The surface in question belongs to a GFO/IDH/MocA-like oxidoreductase domain-containing protein from a Balneolaceae bacterium, and it spans several helices, a set of strands and the neighbouring loops. The binder was a 64-residue helical miniprotein. All structures and outcomes here were computed, and none was confirmed by experiment.

Target sequence: MQTIQSFFSYYNTDPDNIRNKADIGGGGLLDIGCYCISLSRFIFGVEPWRVCGIMEEDQNMKVDRLTSGILEFGSGTSTFTCATQLVPYQRVNIFGTRGRIEIEIPFNAPSNRPCKVWYGDGNRIEEVVLDVCDQYTIQGDLFSRTVLEDRGVPVPLEDAVANMQVIEALISSARSRKWVNLETYTIT

Starting binder: MKKEDALKTALFFLRLMSFLMSMATGFKNPEELREYYEKIKPNMGYAEREFKDDEAFDEFLSYL

Here is the predicted structure of the unmutated complex.
Amino acid sequence: MQTIQSFFSYYNTDPDNIRNKADIGGGGLLDIGCYCISLSRFIFGVEPWRVCGIMEEDQNMKVDRLTSGILEFGSGTSTFTCATQLVPYQRVNIFGTRGRIEIEIPFNAPSNRPCKVWYGDGNRIEEVVLDVCDQYTIQGDLFSRTVLEDRGVPVPLEDAVANMQVIEALISSARSRKWVNLETYTIT
Amino acid sequence: MKKEDALKTALFFLRLMSFLMSMATGFKNPEELREYYEKIKPNMGYAEREFKDDEAFDEFLSYL
Repeated sequence: MQTIQSFFSYYNTDPDNIRNKADIGGGGLLDIGCYCISLSRFIFGVEPWRVCGIMEEDQNMKVDRLTSGILEFGSGTSTFTCATQLVPYQRVNIFGTRGRIEIEIPFNAPSNRPCKVWYGDGNRIEEVVLDVCDQYTIQGDLFSRTVLEDRGVPVPLEDAVANMQVIEALISSARSRKWVNLETYTIT
Repeated sequence: MKKEDALKTALFFLRLMSFLMSMATGFKNPEELREYYEKIKPNMGYAEREFKDDEAFDEFLSYL
């Protein structure tokens, strides 16, 4: 059994910023919560069975500014919070029966400081430091060669659709104030 | 493979896949996304095969 806990936040209240415009895919869940969902689905290797979400909307911009969710998988759970009006922060913790991995900045590489990964069995914790050179060189070279030079979509359509289905289920859950079963809402 | 190198490589791929997924899930609905995929279909290329078969990711999961 595994569990994942993640958090992704930044602060922006500018109504002219595209991230705050509901009609073009704005809001915390679509902008940054999708990272938390995608990571959870990737680590578990399956889709969640059901989800529960809670959202707070910005009253003026009509996008979610604070969203928390629970994803229930057959082998475990994922919980996350994403926000567009909190201090900037990222973290993920991945727990198994034998060990834990914690990633300081899971969703993007900082250009100007190192990033840490911790792992251990609860009694001892080891630290791996990814210095600026390692993060910068690997990300820049591989991204350019595999993604931009090919000029294709780097994610299979079915995987992207599945991620959007989880997002849609979380929105439905928040609106109805109920758990939403993905097996009940998947394609028919 | 050393644990440190496996974790570094796995983190790089997690970040890459998360960023690419963010680009794809930025569409409002699945139909709009399908229309986009149809437009770029002739130019498709993938890094996914190498990532899923990467020894580093299997090692990363083995710590859990």

The starting design, which the model could not place reliably on the target, served as the first baseline. Each mutant was built on the baseline and replaced it only by doing better.

The first mutant, F12Y/L64I, changed a helix 1 residue and the C-terminal residue, neither with dependable contacts. My guess from the prediction is that it left binding about unchanged. These conservative replacements still gave no settled position.

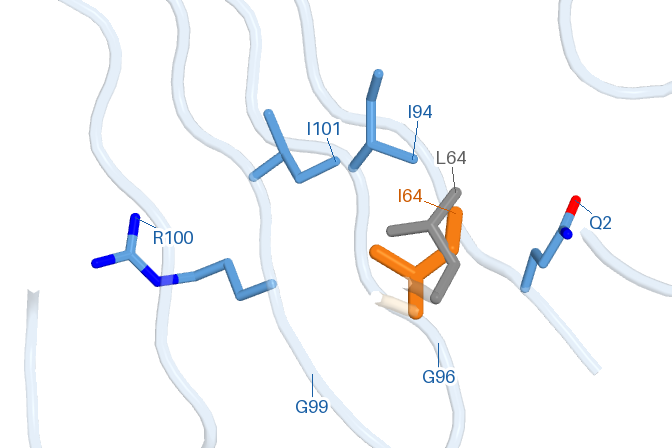
L64I near target Ile94, Arg100 and Ile101, with the old side chain gray, the new one orange and target residues blue. Each close-up shows one of several predicted models, with close polar atoms joined by dashes; the text follows the consensus of the predictions, so the two can differ.

E4R/L64K put positive charges near both ends of the binder, again at positions with no established contacts. It lowered predicted affinity. The placement stayed uncertain, so no contact explained the drop.

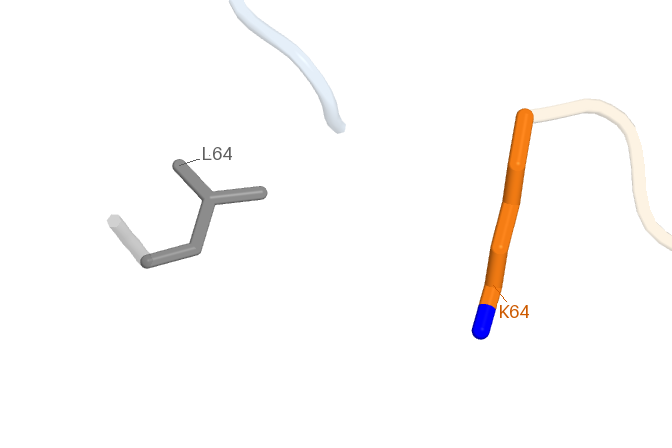
L64K, with the old binder laid onto the new pose and no target residue close enough to draw.

M21I/F60M exchanged hydrophobic residues in helices 1 and 3, where no partners could yet be assigned. It yielded a binder predicted to be roughly equivalent to the baseline, and still without a trustworthy pose.

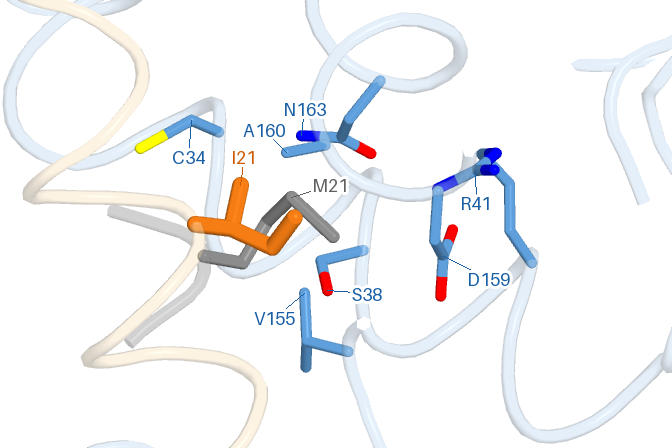
M21I among target Cys34, Ser38, Asp159, Ala160 and Asn163.

T25K/P30A altered the loop after helix 1 and the beginning of helix 2, both still without defined partners. Predicted binding far surpassed the baseline's, and a definite pose appeared. Lys25 packed against the target's Asp31, formed a salt bridge with it, and hydrogen-bonded to its backbone and to Tyr35. Ala30 rested on target Met164, and its backbone hydrogen-bonded to Glu168. The lysine may have supplied an anchor, while losing proline freed a backbone NH, but their contributions could not be separated. This became the baseline.

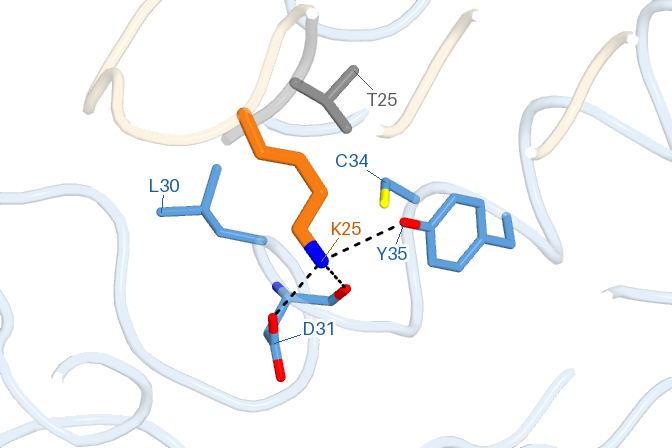
T25K beside target Leu30, Asp31, Cys34 and Tyr35, with the old binder laid onto the new pose.

Next came L11F/K25A/Y46K/L64K. Leu11 had packed on target Ile103 and Leu130, Lys25 held Asp31 and Tyr35, Tyr46 had no consistent partner, and Leu64 lay on Ile94, Arg100 and Ile101. From what the model said, binding was likely much diminished, and the pose became unreliable. Removing the salt bridge and putting a charge against isoleucines were both plausible causes.

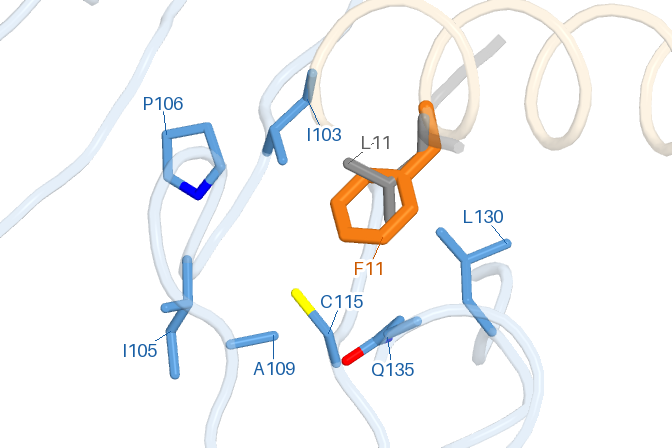
L11F among target Ile103, Ile105, Cys115 and Leu130.

In F12W/L14K/A24S/A30E, Phe12 had lain against target Ile138, Gln139 and Leu142, and Leu14 against Leu39, Phe42 and Ile43. Ala24 grazed Ala160, and Ala30 met Met164 and Glu168. Modelled binding came out far weaker, with no dependable placement. Lys14 would have brought charge into a greasy patch and Glu30 would have faced another glutamate, though neither was tested alone.

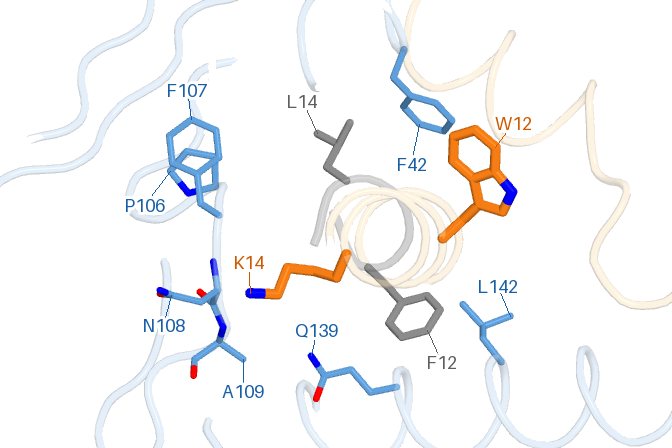
L14K and F12W near target Phe42, Phe107, Gln139 and Leu142, with the mutant laid onto the earlier pose.

S22R/F57Q replaced a helix 1 serine touching target Tyr35 and a helix 3 phenylalanine touching Phe42 and Ile43. My reading of the model is that it weakened binding. Arg22 kept the Tyr35 contact, while Gln57 traded its packing for a hydrogen bond to the Ile43 backbone. That bond probably repaid little of the lost hydrophobic cover, although contacts also shifted elsewhere.

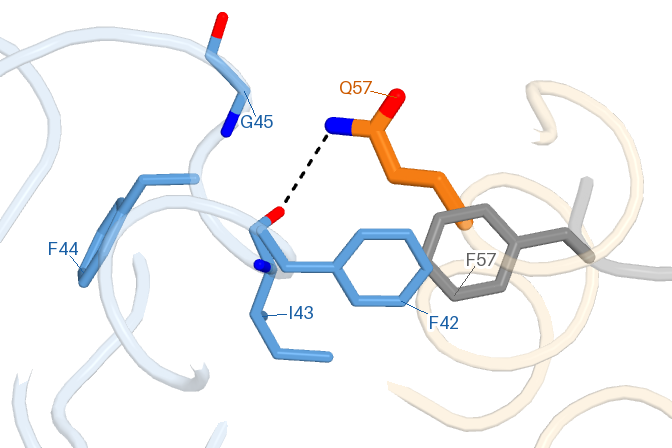
F57Q beside target Phe42, Ile43, Phe44 and Gly45.

M17K/N29S changed Met17, which packed on target Phe42 from helix 1, and loop residue Asn29, which touched Glu168. It raised predicted affinity. Lys17 still lay on Phe42 but added a hydrogen bond to Ser38 and a salt bridge to Asp159, despite the target's Arg41 nearby. Ser29 only brushed Met164 and Glu168. Lysine's greasy stem and charged tip seemed well matched to this mixed site, making it the likelier contributor. Both replacements were carried forward.

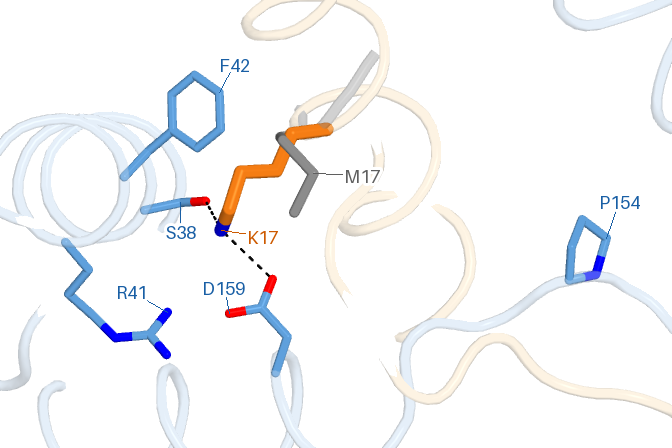
M17K among target Ser38, Arg41, Phe42 and Asp159.

A47E/L64Y involved two residues with backbone-to-backbone hydrogen bonds: Ala47 to target Val155, and Leu64, seated on Ile94 and Ile101, to Thr97 and Arg98. It yielded a much looser binder in the prediction. Glu47 had no lasting contact, and Tyr64 turned up against target Phe8 instead. Losing both attachments probably accounted for the decline.

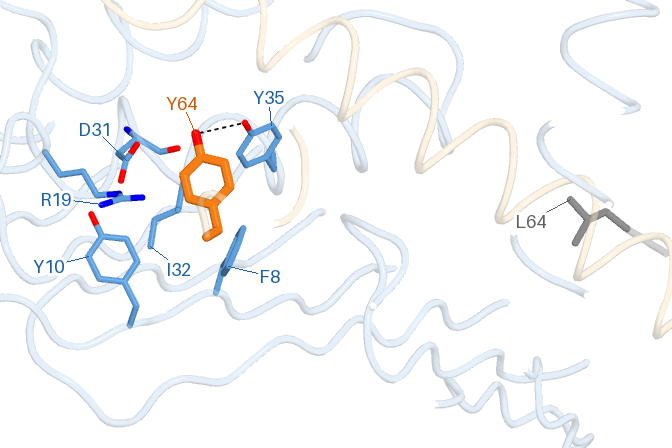
L64Y near target Phe8, Tyr10 and Tyr35, with the old binder laid onto the new pose.

R34L/Y37V lay in helix 2. Arg34 had paired with target Glu158 and packed on Val161, while Tyr37 covered Val155 and Leu157. Predicted binding trailed the baseline's. Leu34 touched Val161 and Ile187 but could not form the salt bridge, and Val37 reached only Leu157. Either loss could have mattered.

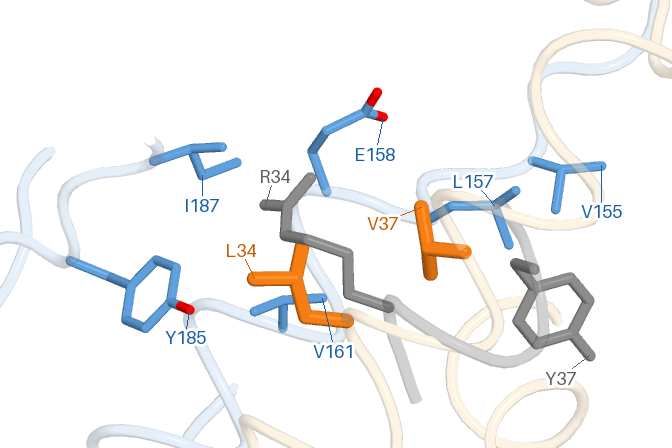
R34L and Y37V beside target Val155, Leu157, Glu158, Val161 and Ile187.

M21K/G26N/A30F/Y63F followed. Met21 had nestled among target Tyr35, Asp159, Ala160 and Asn163, Gly26 skimmed Ile24 and Gly25, and Ala30 sat on Met164. Tyr63 packed on Ile101 and Tyr119, with a backbone bond to Gly99. According to the model, binding likely fell sharply, and no clear pose survived. Burying a lysine at 21 or crowding position 30 might have been responsible.

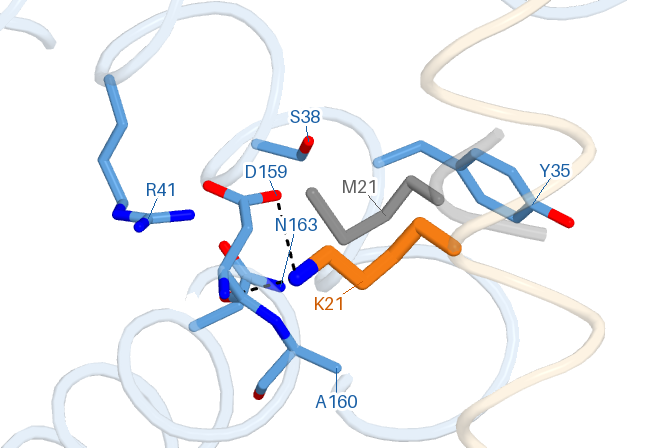
M21K among target Tyr35, Asp159, Ala160 and Asn163.

K17Y/F60R replaced the lysine contacting target Ser38, Phe42 and Asp159, and the helix 3 phenylalanine resting on Ile43, Ile94 and Ile101. Computed binding came out far weaker, and the binder could no longer be placed with confidence. Tyrosine could not keep the salt bridge, and arginine was presumably a poor fit among isoleucines.

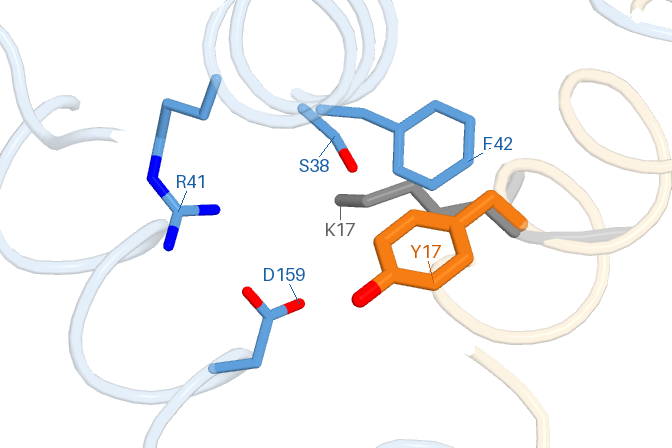
K17Y beside target Ser38, Arg41, Phe42 and Asp159.

In E4L/A30L/E50R/L61E, Glu4 had touched target Val128, Ala30 had met Met164 and Glu168, Glu50 lay on Phe42, and Leu61 lightly contacted Gln2 and Ile43. I would expect from the model that this greatly weakened binding; the pose was again uncertain. Like glutamate and phenylalanine before it, leucine may have been too large at 30, but each came with other replacements.

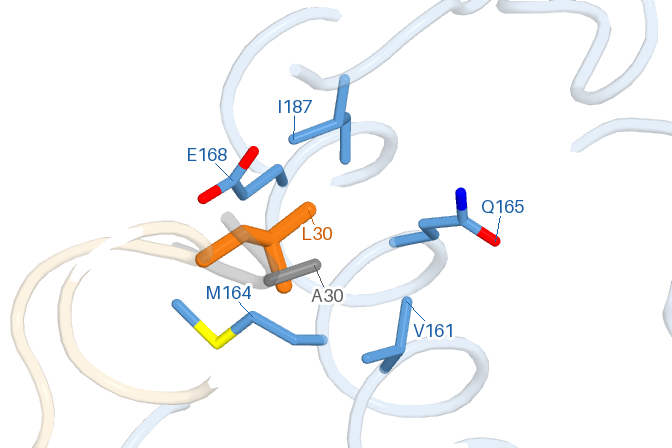
A30L near target Val161, Met164, Gln165 and Glu168.

K25Y/F27W changed the loop where Lys25 gripped target Asp31 and Tyr35 and Phe27 grazed Gly25, Leu30 and Met164. It cut predicted affinity steeply. Tyr25 still packed on Asp31 and hydrogen-bonded to the target's Ile18 backbone, but the salt bridge and the Tyr35 bond were gone. Trp27 hardly reached Met164. This suggested that bulk could not stand in for the lysine's charge.

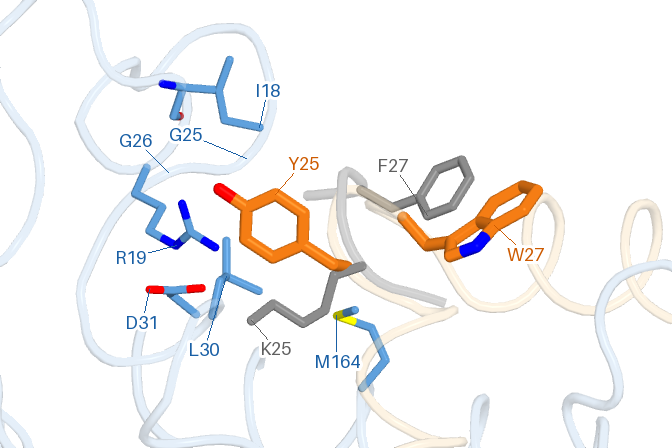
K25Y and F27W near target Ile18, Leu30, Asp31 and Met164.

R15W/S18M/A47I/Y63L touched several regions. In helix 1, Arg15 had hydrogen-bonded to the backbone of target Ile105 and Asn108, and Ser18 contacted Tyr35 and Phe107. Ala47 paired with the Val155 backbone, and Tyr63 covered Ile101 and Tyr119. The mutant yielded a tighter predicted binder. Trp15 kept the Ile105 bond and packed on Asn108, Ala109, Pro110, Cys115, Leu130 and Gln135. Met18 added Ser38 and Leu39. Ile47 packed on Thr146 and Pro154, its backbone now pairing with Val153. Leu63 kept the packing but lost a backbone bond to Gly99. Fuller hydrophobic packing probably explained the gain, though no single replacement could be credited. All four entered the baseline.

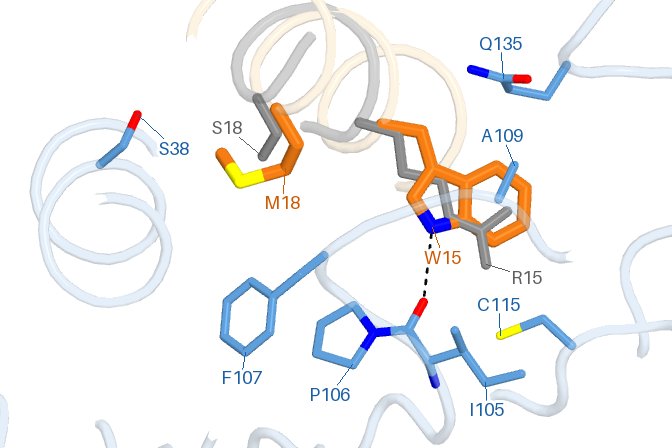
R15W and S18M among target Ser38, Ile105, Phe107, Ala109, Cys115 and Gln135.

In E4V/L7F/M21L/Y46A, Glu4 had touched target Val128, Leu7 lay on Ile101 and Tyr119, Met21 on Tyr35 and Asn163, and Tyr46 on Leu157. Predicted binding fell far behind the baseline's. Val4 kept its contact, Phe7 added Val117 and Val128, Leu21 swapped Asn163 for Cys34, and Ala46 lost touch. Binder Trp15 also left Leu130, so the larger Phe7 may have nudged helix 1, but the contacts did not identify a clear cause.

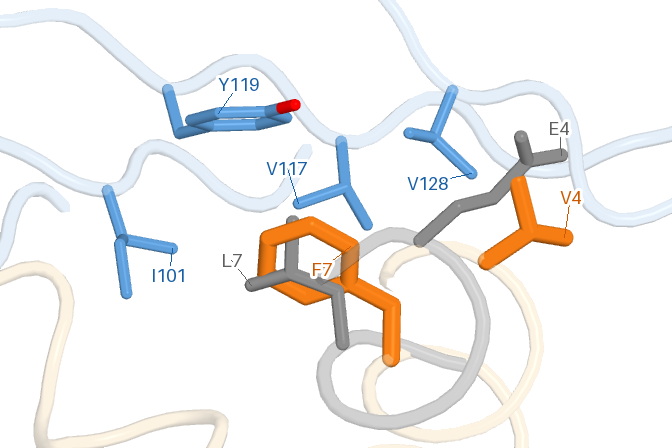
L7F and E4V beside target Ile101, Val117, Tyr119 and Val128.

F12N/Y37V removed two aromatic rings, Phe12 on target Asp134, Gln135 and Ile138, and Tyr37 on Leu157. The model indicated that binding was likely much reduced. Asn12 retained Ile138 and hydrogen-bonded to Gln139, and Val37 still touched Leu157. Binder Glu38 and Glu48 ended up near the target's Glu158 and Asp159, respectively. Reduced packing and charge repulsion may both have contributed.

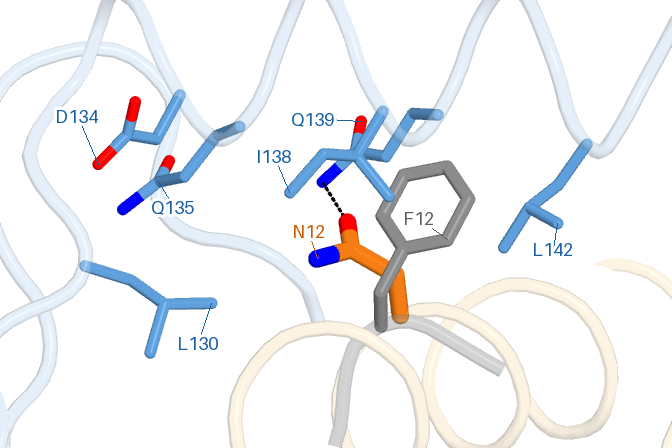
F12N among target Asp134, Gln135, Ile138, Gln139 and Leu142.

The best design overall combined T25K/P30A, M17K/N29S and R15W/S18M/A47I/Y63L. Its predicted binding was far better than the start's, with a confidently modelled interface.

Final binder: MKKEDALKTALFFLWLKMFLMSMAKGFKSAEELREYYEKIKPNMGYIEREFKDDEAFDEFLSLL

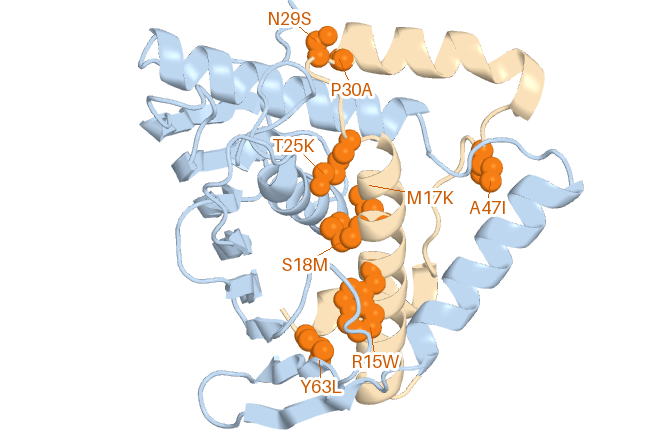
The whole final complex, with the target pale blue, the binder pale orange and side chains that differ from the start as orange spheres.

Taken together, the predictions favored a broad hydrophobic face with a few well-placed positive charges, although every mutant combined replacements and so single-position preferences remained inferences. Helix 1 carried much of the interface: Leu11, Phe12 and Leu14 supplied nonpolar packing, Trp15 filled the site around target Ala109 and Cys115, and Met18 and Met21 lay against target Tyr35. At the other end, binder Phe57, Phe60, Leu63 and Leu64 covered target Phe42, Ile43, Ile94 and Ile101. Binder Tyr37 covered target Leu157, and Ile47 combined packing with a backbone bond to target Val153.

The favored charges were binder Lys25 at target Asp31, Lys17 at Asp159 and Arg34 at Glu158, with a small alanine at binder position 30. The predictions argued against giving up those salt bridges, enlarging position 30, shrinking the rings at 12 and 37, or putting polar or charged side chains at binder positions 14, 57, 60 and 64.